Designing a nanobody against a bacterial large polyvalent protein associated domain-containing protein

A tryptophan on a β-strand is the landmark of this site, with a methionine on a neighboring strand and a helix alongside. The target is a bacterial large polyvalent protein associated domain-containing protein, possibly just one domain of it, and the binder is a 118-residue nanobody.

Target sequence: MTLNHVQERLINELMDYARKEYPEIRLGEITDSPSSSDHVWVIIKGIDWDDDDRVTDFTEYMSGKQEDVLVEYGYPISLMPVSMQ

Starting nanobody: QVQLVESGGGLVQAGGSLRLSCVVSGSVSRVYNMGWYRQAPGKQRELVAAIDGYGYPLYVDSVKGRFTISKDNAKKTVYLQMNSLKPEDTADYFCNLVFSNDRVQQVWGQGTQVTVSS

Predicted complex (target, then binder):
């Protein structure tokens, strides 16, 4: 899939927001959902996501910002933390 | 309190199909995502597929077009339909749920073994 420039900017804004509390994260793969070409998944790497507290803290920290992006801009962007290797 | 029970694993020939089920027991107020992960011997657990609270699926490249994740909210069950299975799909498959009742929590199932013979 090809991201438009608004989607790219919003993903960068989400990563900037995330890095305020999680400075070591890295942007992984970006892919669309098979059921909706407008829905984008972003893989988040760089942290030991096997730690339940890290996953749950990250999810709680990011959920409001993701909802704000959806409401304000209409772009559904889902973040998926993936276990660090 | 919230528990996940996987089923549907087994031994299958290459090219075959299996359907994994993951039943959620307990009360869940909000689902952020559910997923299927797998772990082969000597390897790290890896994501296979996920589905968010809105029902949008995600697949890793190695399973796209072969695996389908779906959910049945009435049965509180998530499925992984695995078609065109390959020996490299052999692993323990684990269900995962990230949810919120009073706070965000994560739970894992005990796993179900999938073995694909050549």
């Amino acid at each position: 899939m090809t991201l438009n420039h608004v989607q790219e900017r919003l993903i960068n804004e989400l990563m900037d927001y995330a890095r305020k509390e999680y400075p070591e994260i890295r942007l992984g793969e970006i892919t669309d959902s098979p059921s909706s070409s407008d829905h984008v998944w972003v893989i988040i790497k760089g942290i030991d996501w096997d730690d339940d507290d890290r996953v749950t803290d990250f999810t709680e920290y990011m959920s409001g910002k993701q909802e704000d992006v959806l409401v304000e801009y209409g772009y559904p962007i889902s973040l998926m933390p993936v276990s660090m290797q | 309190q919230v528990q996940l029970v996987e089923s549907g694993g087994g031994l299958v020939q290459a090219g075959g199909s299996l359907r994994l089920s993951c039943v959620v027991s307990g009360s869940v107020s909000r689902v952020y995502n559910m997923g299927w992960y797998r772990q082969a011997p000597g390897k790290q657990r890896e994501l296979v597929a996920a589905i968010d609270g809105y029902g949008y699926p995600l697949y890793v490249d190695s399973v796209k077009g072969r695996f389908t994740i779906s959910k049945d909210n009435a049965k509180k069950t998530v499925y992984l339909q695995m078609n065109s299975l390959k020996p490299e799909d052999t692993a323990d498959y684990f269900c995962n749920l990230v949810f919120s009742n009073d706070r965000v929590q994560q739970v894992w199932g005990q796993g179900t073994q999938v073995t694909v013979s050549s």

Every structure and outcome here is a computed prediction, untested by experiment. Numbering runs sequentially along each chain, without an antibody numbering scheme, and all changes are in the nanobody.

At the start, the nanobody's CDR2 lies against the target's strands around the tryptophan, W41, while CDR1 and CDR3 meet the helix around T59. Both chains have a D52, which calls for care. Each mutant is made from the best design so far, the incumbent, and compared with it.

1. Problem: How does V98A, in CDR3, compare with the starting design? Solution: It ranks far worse and is dropped. V98 packs against the target's T59, whereas the alanine mutant has no reliably predicted binding mode. Losing two methyl groups probably leaves too little side chain to support this contact with the helix.

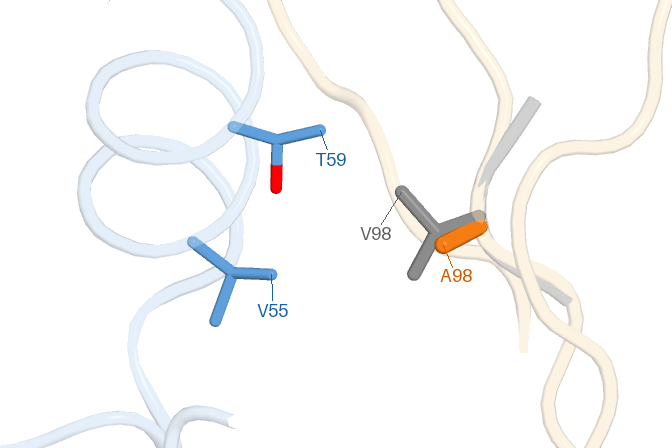
V98A overlaid on the earlier pose near target V55 and T59, with the old side chain gray, the new one orange and target residues blue. In every panel, a dashed line is a polar contact in that particular model; a bond that most other predictions lack is treated as absent in the text.

2. Problem: What comes of pairing L58W in CDR2 with V104A in CDR3? Solution: The mutant ranks better and becomes the incumbent. L58 lay against target W41 and M80; W58 lies against W41 and I43, where its broad ring plausibly suits the nonpolar surface. A104 gives up valine's contact with target T59, keeps T56 and E60, and adds a backbone hydrogen bond to T56. Elsewhere, binder Y32 reaches E60, framework L47 reaches V82, and Q106 moves from V55 to T56. Neither change can be credited alone.

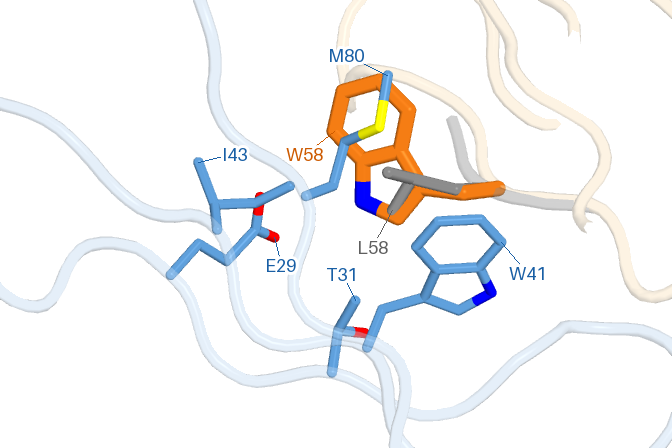
L58W with target E29, T31, W41, I43 and M80.

3. Problem: Where do R30N in CDR1 and D52L in CDR2 leave the design? Solution: It ranks far worse, so the incumbent stays. Binder R30 formed a salt bridge with target E67, and binder D52 hydrogen-bonded to H39 and S78 while resting on W41. The mutant cannot be placed with confidence. Asparagine lacks the charge for the bridge and leucine's side chain cannot hydrogen-bond, so either loss could be responsible.

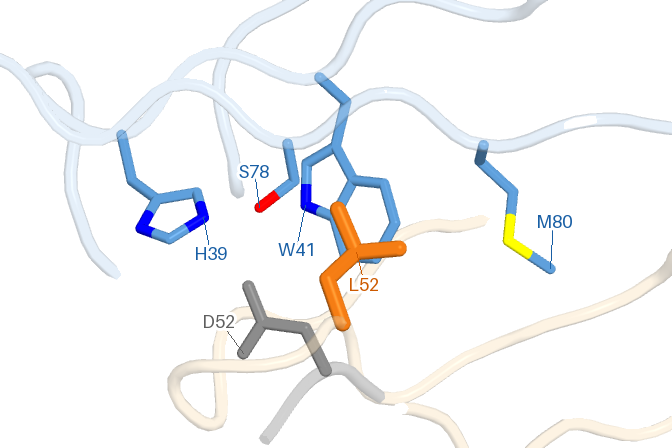
D52L overlaid on the earlier pose, with target H39, W41, S78 and M80.

4. Problem: How does V98F fare in CDR3? Solution: This mutant ranks far worse and is set aside. Valine's packing on target T59 gives way to an uncertain pose. Phenylalanine is hydrophobic too, but its ring may be too bulky here. Together with the alanine result, this suggests a narrow size preference.

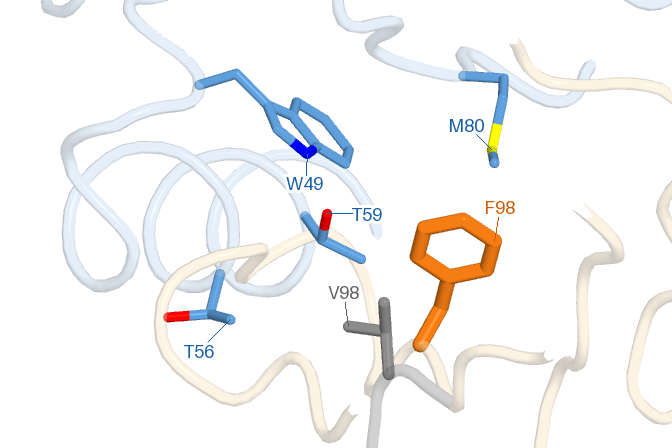
V98F overlaid on the earlier pose, with target W49, T56, T59 and M80.

5. Problem: What does Q106M do in CDR3? Solution: It ranks better and is carried forward. Q106 hydrogen-bonded to the target's D52 and leaned on T56. M106 loses that bond but packs against target W49, D52, V55 and T56. A flexible, nonpolar side chain apparently gains more from the tryptophan and valine than the amide gained from its hydrogen bond.

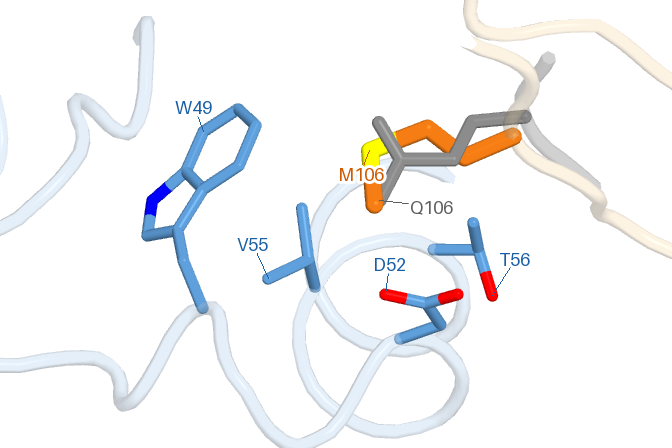
Q106M with target W49, D52, V55 and T56.

6. Problem: What happens with Y32F in CDR1 and P57G in CDR2? Solution: The pair ranks far worse and is discarded. Y32 sat against target T59, E60 and S63 and hydrogen-bonded to E60. P57 packed on P34 and S35, its backbone bonding to S33 and W41. No dependable pose emerges for the mutant. Phenylalanine lacks the hydroxyl, and glycine may loosen a backbone that proline held in place, but the two effects cannot be separated.

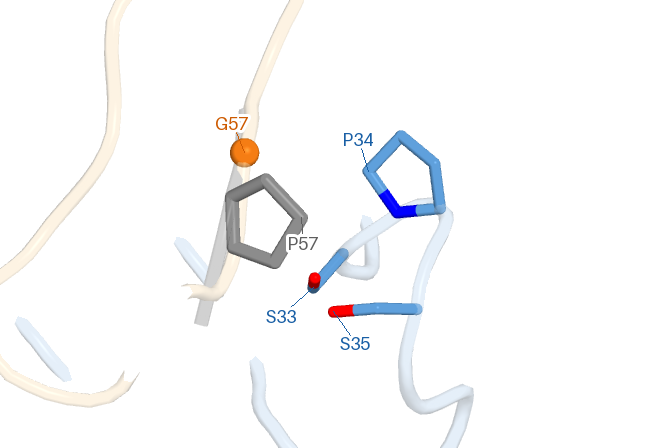
P57G beside target S33, P34 and S35.

7. Problem: V98I adds a single methylene group in CDR3; how does it rank? Solution: Far worse, and the incumbent keeps its valine. V98 rested on target T59, but I98 holds no consistent contact and the pose shifts. Binder Y32 loses its hydrogen bond to E60, Y56 leaves S36, and P57 loses its backbone bond to S33. In these surroundings, even a little extra bulk seems to disturb the wider interface.

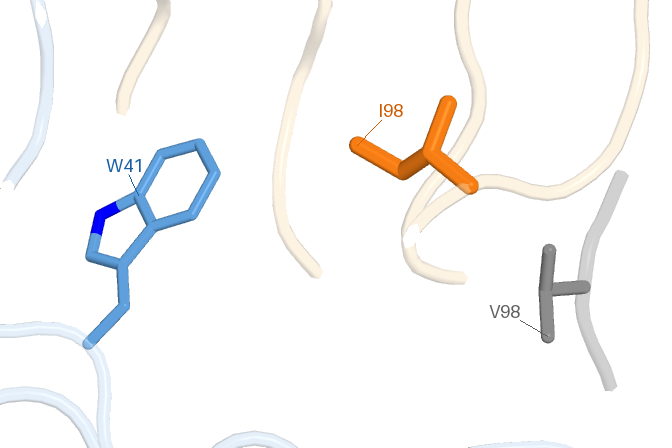
V98I near target W41, with the old binder overlaid on the new pose.

8. Problem: How do A50Y and Y54S, both in CDR2, perform together? Solution: They rank far worse and are not kept. Binder A50 packed against target W41, and Y54 against L70; with both changed, the prediction settles on no trustworthy arrangement. Tyrosine may be too large for the space beside W41, though serine's shorter reach toward L70 could also contribute.

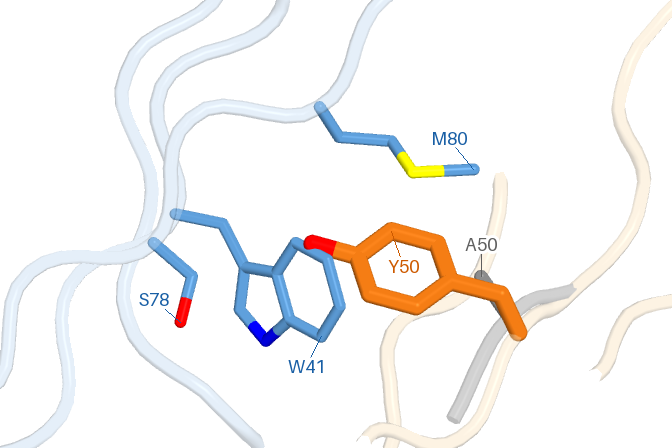
A50Y overlaid on the earlier pose, with target W41, S78 and M80.

9. Problem: What is the effect of N33D in CDR1 combined with D52S in CDR2? Solution: The incumbent stands, as this mutant ranks far worse. N33 touched target M80, and binder D52 bonded to H39 and S78 beside W41. The mutant's placement is unresolved. D33 would put a charge next to a nonpolar methionine, while serine may be too short to reproduce the bonds made from position 52. Either could explain the result.

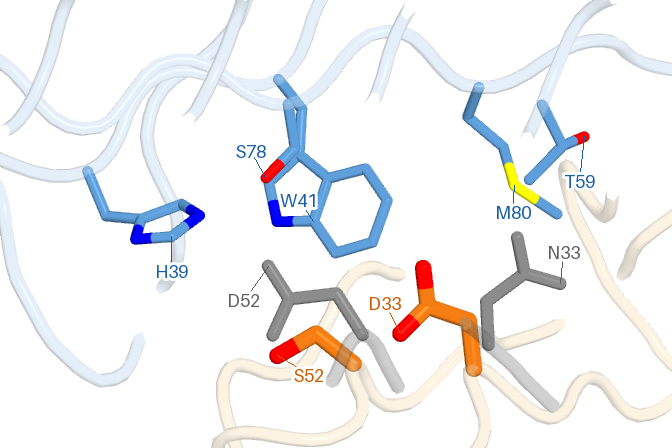
N33D and D52S overlaid on the earlier pose, with target H39, W41, T59, S78 and M80.

10. Problem: What follows when N33Y in CDR1 accompanies V98I in CDR3? Solution: The mutant ranks better and takes over as incumbent. Where N33 touched only target M80, Y33 packs against W41, T59, M80 and P81 and hydrogen-bonds to the backbone of L79. I98 rests on T59 as valine did. Binder Y37 gains a bond to the backbone of S83 and A50 reaches M80, although Y32 loses its bond to E60. V98I alone ranked far worse against the same incumbent, so N33Y makes the difference, probably by tying the target's strands and helix to one large ring. Whether isoleucine improves on valine beside Y33 is untested.

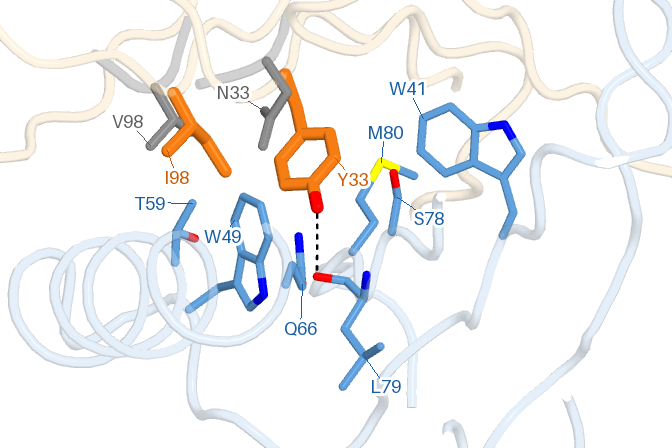
N33Y and V98I with target W41, W49, T59, Q66, S78, L79 and M80.

11. Problem: How does Q105R, in CDR3, affect the ranking? Solution: It ranks about the same and is not adopted. Glutamine and arginine both only graze target T56, so the added positive charge appears to find no partner.

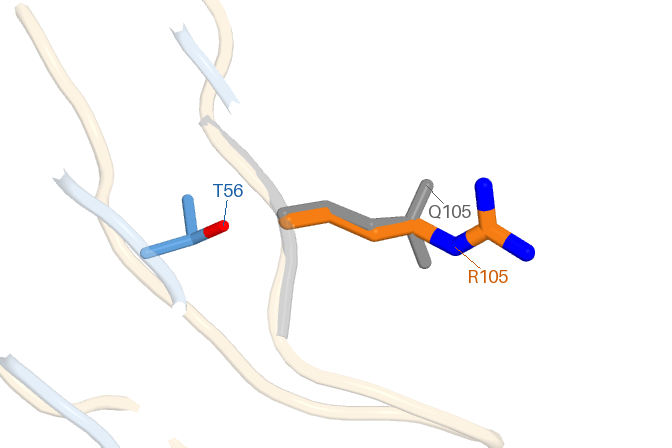
Q105R beside target T56.

12. Problem: What results from D52F and Y54N in CDR2? Solution: This mutant ranks far worse, leaving the incumbent in place. Y54 merely brushed target H39 and L70, whereas binder D52 bonded to H39 and S78 and packed on W41. The new pair yields no convincing pose. Replacing the carboxylate with a bulky nonpolar ring is the likelier cause, although this binder aspartate is never changed alone.

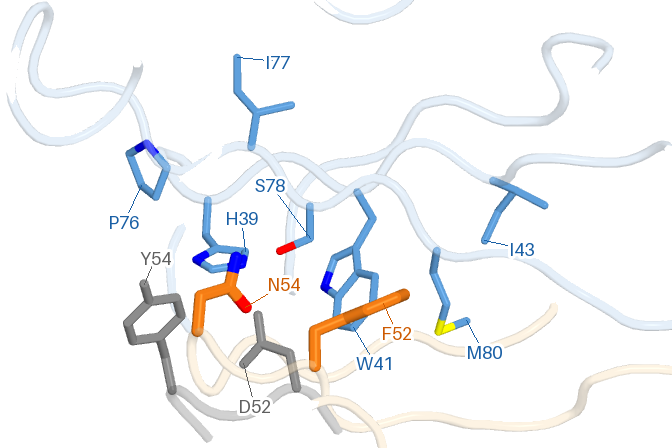
D52F and Y54N overlaid on the earlier pose, with target residues including H39, W41, I43, S78 and M80.

13. Problem: Where does V28I, in CDR1, rank? Solution: It is roughly level with the incumbent, which stays. Neither side chain at position 28 keeps contact with the target. Binder L47 loses its packing on target V82, with little apparent cost.

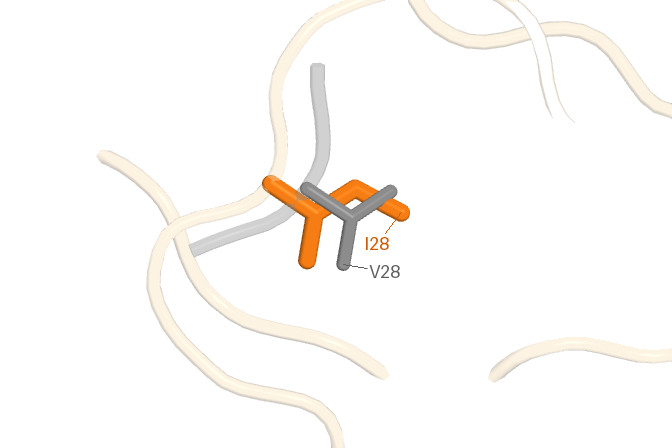
V28I, with no target residue near enough to draw.

14. Problem: How does the design respond to I98P in CDR3? Solution: It ranks far worse, and I98 is retained. Isoleucine packed on target T59, while the proline mutant has no well-defined position on the target. Proline removes a backbone NH and restricts the chain's angles, so it may distort the base of CDR3 as well as weaken the packing.

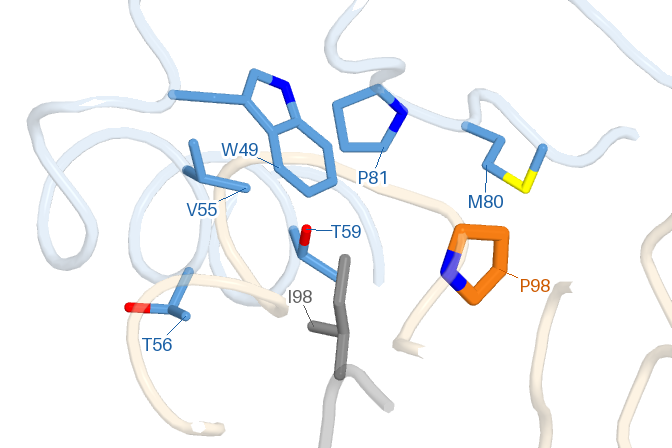
I98P overlaid on the earlier pose, with target W49, V55, T56, T59, M80 and P81.

15. Problem: What do V28I and V31I do together in CDR1? Solution: The ranking is essentially unchanged, and neither is kept. Both positions lack a lasting target contact before and after, so the extra carbons presumably have nothing on the target to pack against.

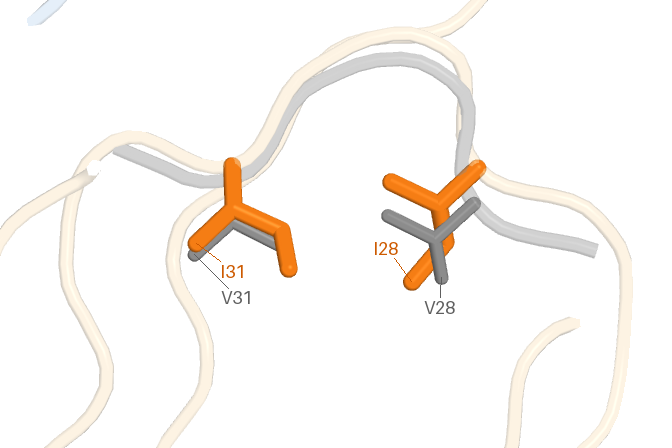
V28I and V31I, with no target residue close enough to show.

16. Problem: How do Y54H and Y59M, in CDR2, compare with the incumbent? Solution: They rank about the same and are not carried forward. Position 54 trades glancing contacts with target H39 and L70 for an equally faint one with E67. Binder M59 packs on target P34 as Y59 did, and P57 gains contact with P34 too. Neither position seems to require tyrosine.

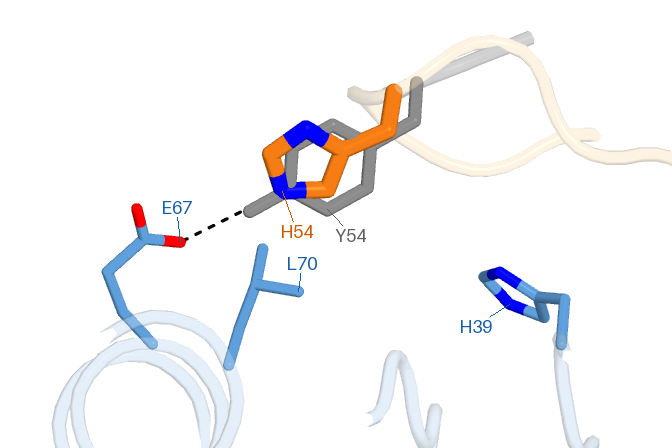
Y54H with target H39, E67 and L70.

17. Problem: What is the outcome of Y32I in CDR1? Solution: It ranks worse, so the tyrosine stays. Y32 packs on target T59 and S63, but I32 reaches only T59. Binder A104 gains a backbone hydrogen bond to E60, which does not make up the difference. The long, flat ring probably covers this stretch of helix more fully than a short branched chain.

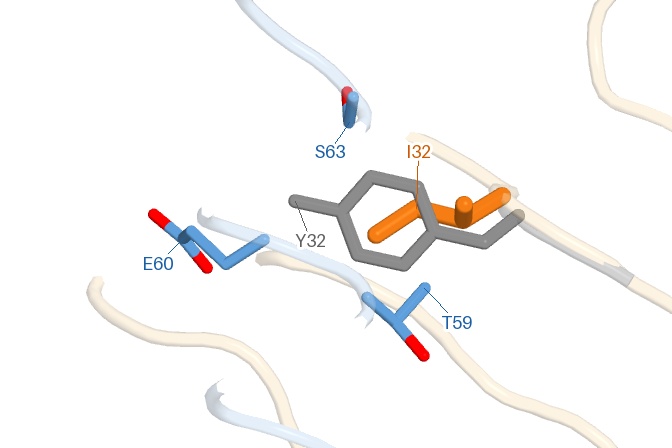
Y32I with target T59, E60 and S63.

18. Problem: How does Y33N in CDR1 fare alongside Y54F in CDR2? Solution: The mutant ranks far worse and is rejected. N33 keeps only target M80, giving up tyrosine's packing on W41, T59 and P81 and its bond to L79. Binder Y37, L47 and A50 lose their contacts with S83, V82 and M80, respectively. F54 packs on L70, which Y54 only skimmed, and Y32 regains its bond to E60. Losing Y33 is the probable cause, consistent with mutants 7 and 10, though Y54F is not tested separately.

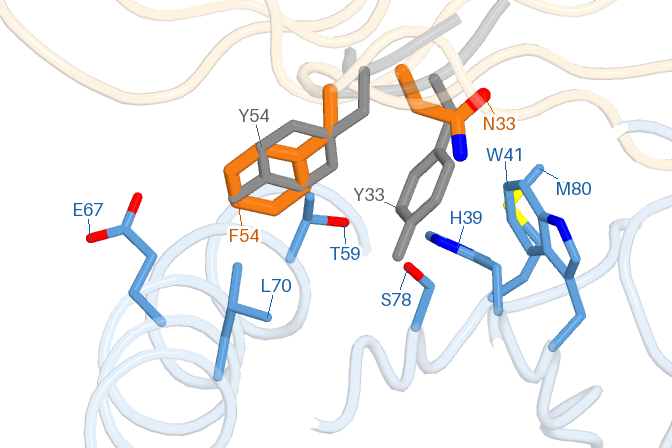
Y33N and Y54F with target H39, W41, T59, E67, L70, S78 and M80.

19. Problem: What does V31I do by itself in CDR1? Solution: It ranks about even with the incumbent and is not adopted. Neither valine nor isoleucine engages the target steadily here, which likely explains the indifference.

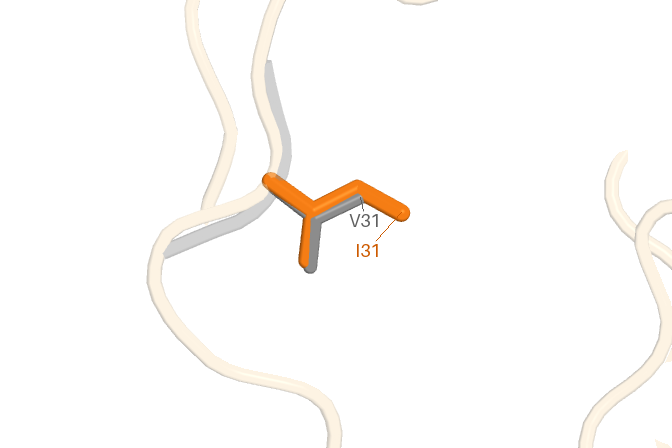
V31I, with no target residue within drawing range.

The best design overall is mutant 10, carrying N33Y, L58W, V98I, V104A and Q106M. It ranks far better than the start, and its interface is predicted with confidence.

Final nanobody: QVQLVESGGGLVQAGGSLRLSCVVSGSVSRVYYMGWYRQAPGKQRELVAAIDGYGYPWYVDSVKGRFTISKDNAKKTVYLQMNSLKPEDTADYFCNLIFSNDRAQMVWGQGTQVTVSS

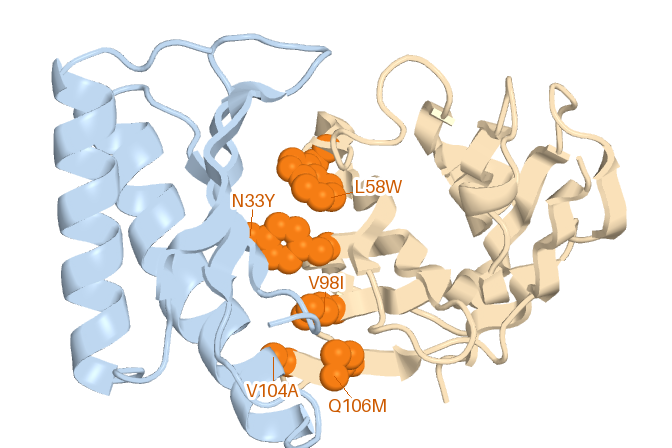
The whole final complex, with the target pale blue, the binder pale orange and side chains that differ from the start as orange spheres.

On the target's strands, the predictions favor large aromatic side chains beside a precise polar contact. Binder Y33 spans W41, M80, P81 and the helix residue T59 while bonding to the backbone of L79. W58, which arrived together with A104, covers W41 and I43 and bonds to T31 in the final model. Binder D52 bonds to H39 and S78, and every mutant replacing it ranks far worse, though each carries a second change. Small A50 and rigid P57 are worth keeping with the same caveat. Framework Y37 and L47 extend the interface to S83 and V82.

Along the helix, the predictions favor tyrosine at binder position 32 against T59 and S63, alanine at 104 in the company of W58, and methionine at 106 against W49 and V55. Position 98 suits a modest, branched aliphatic side chain on T59: valine, or isoleucine when Y33 is present. Alanine, phenylalanine and proline are choices to avoid there, as is shortening Y32 to isoleucine. The conservative changes tried at binder positions 28 and 31, arginine at 105, and the H54 and M59 pair offer no predicted gain.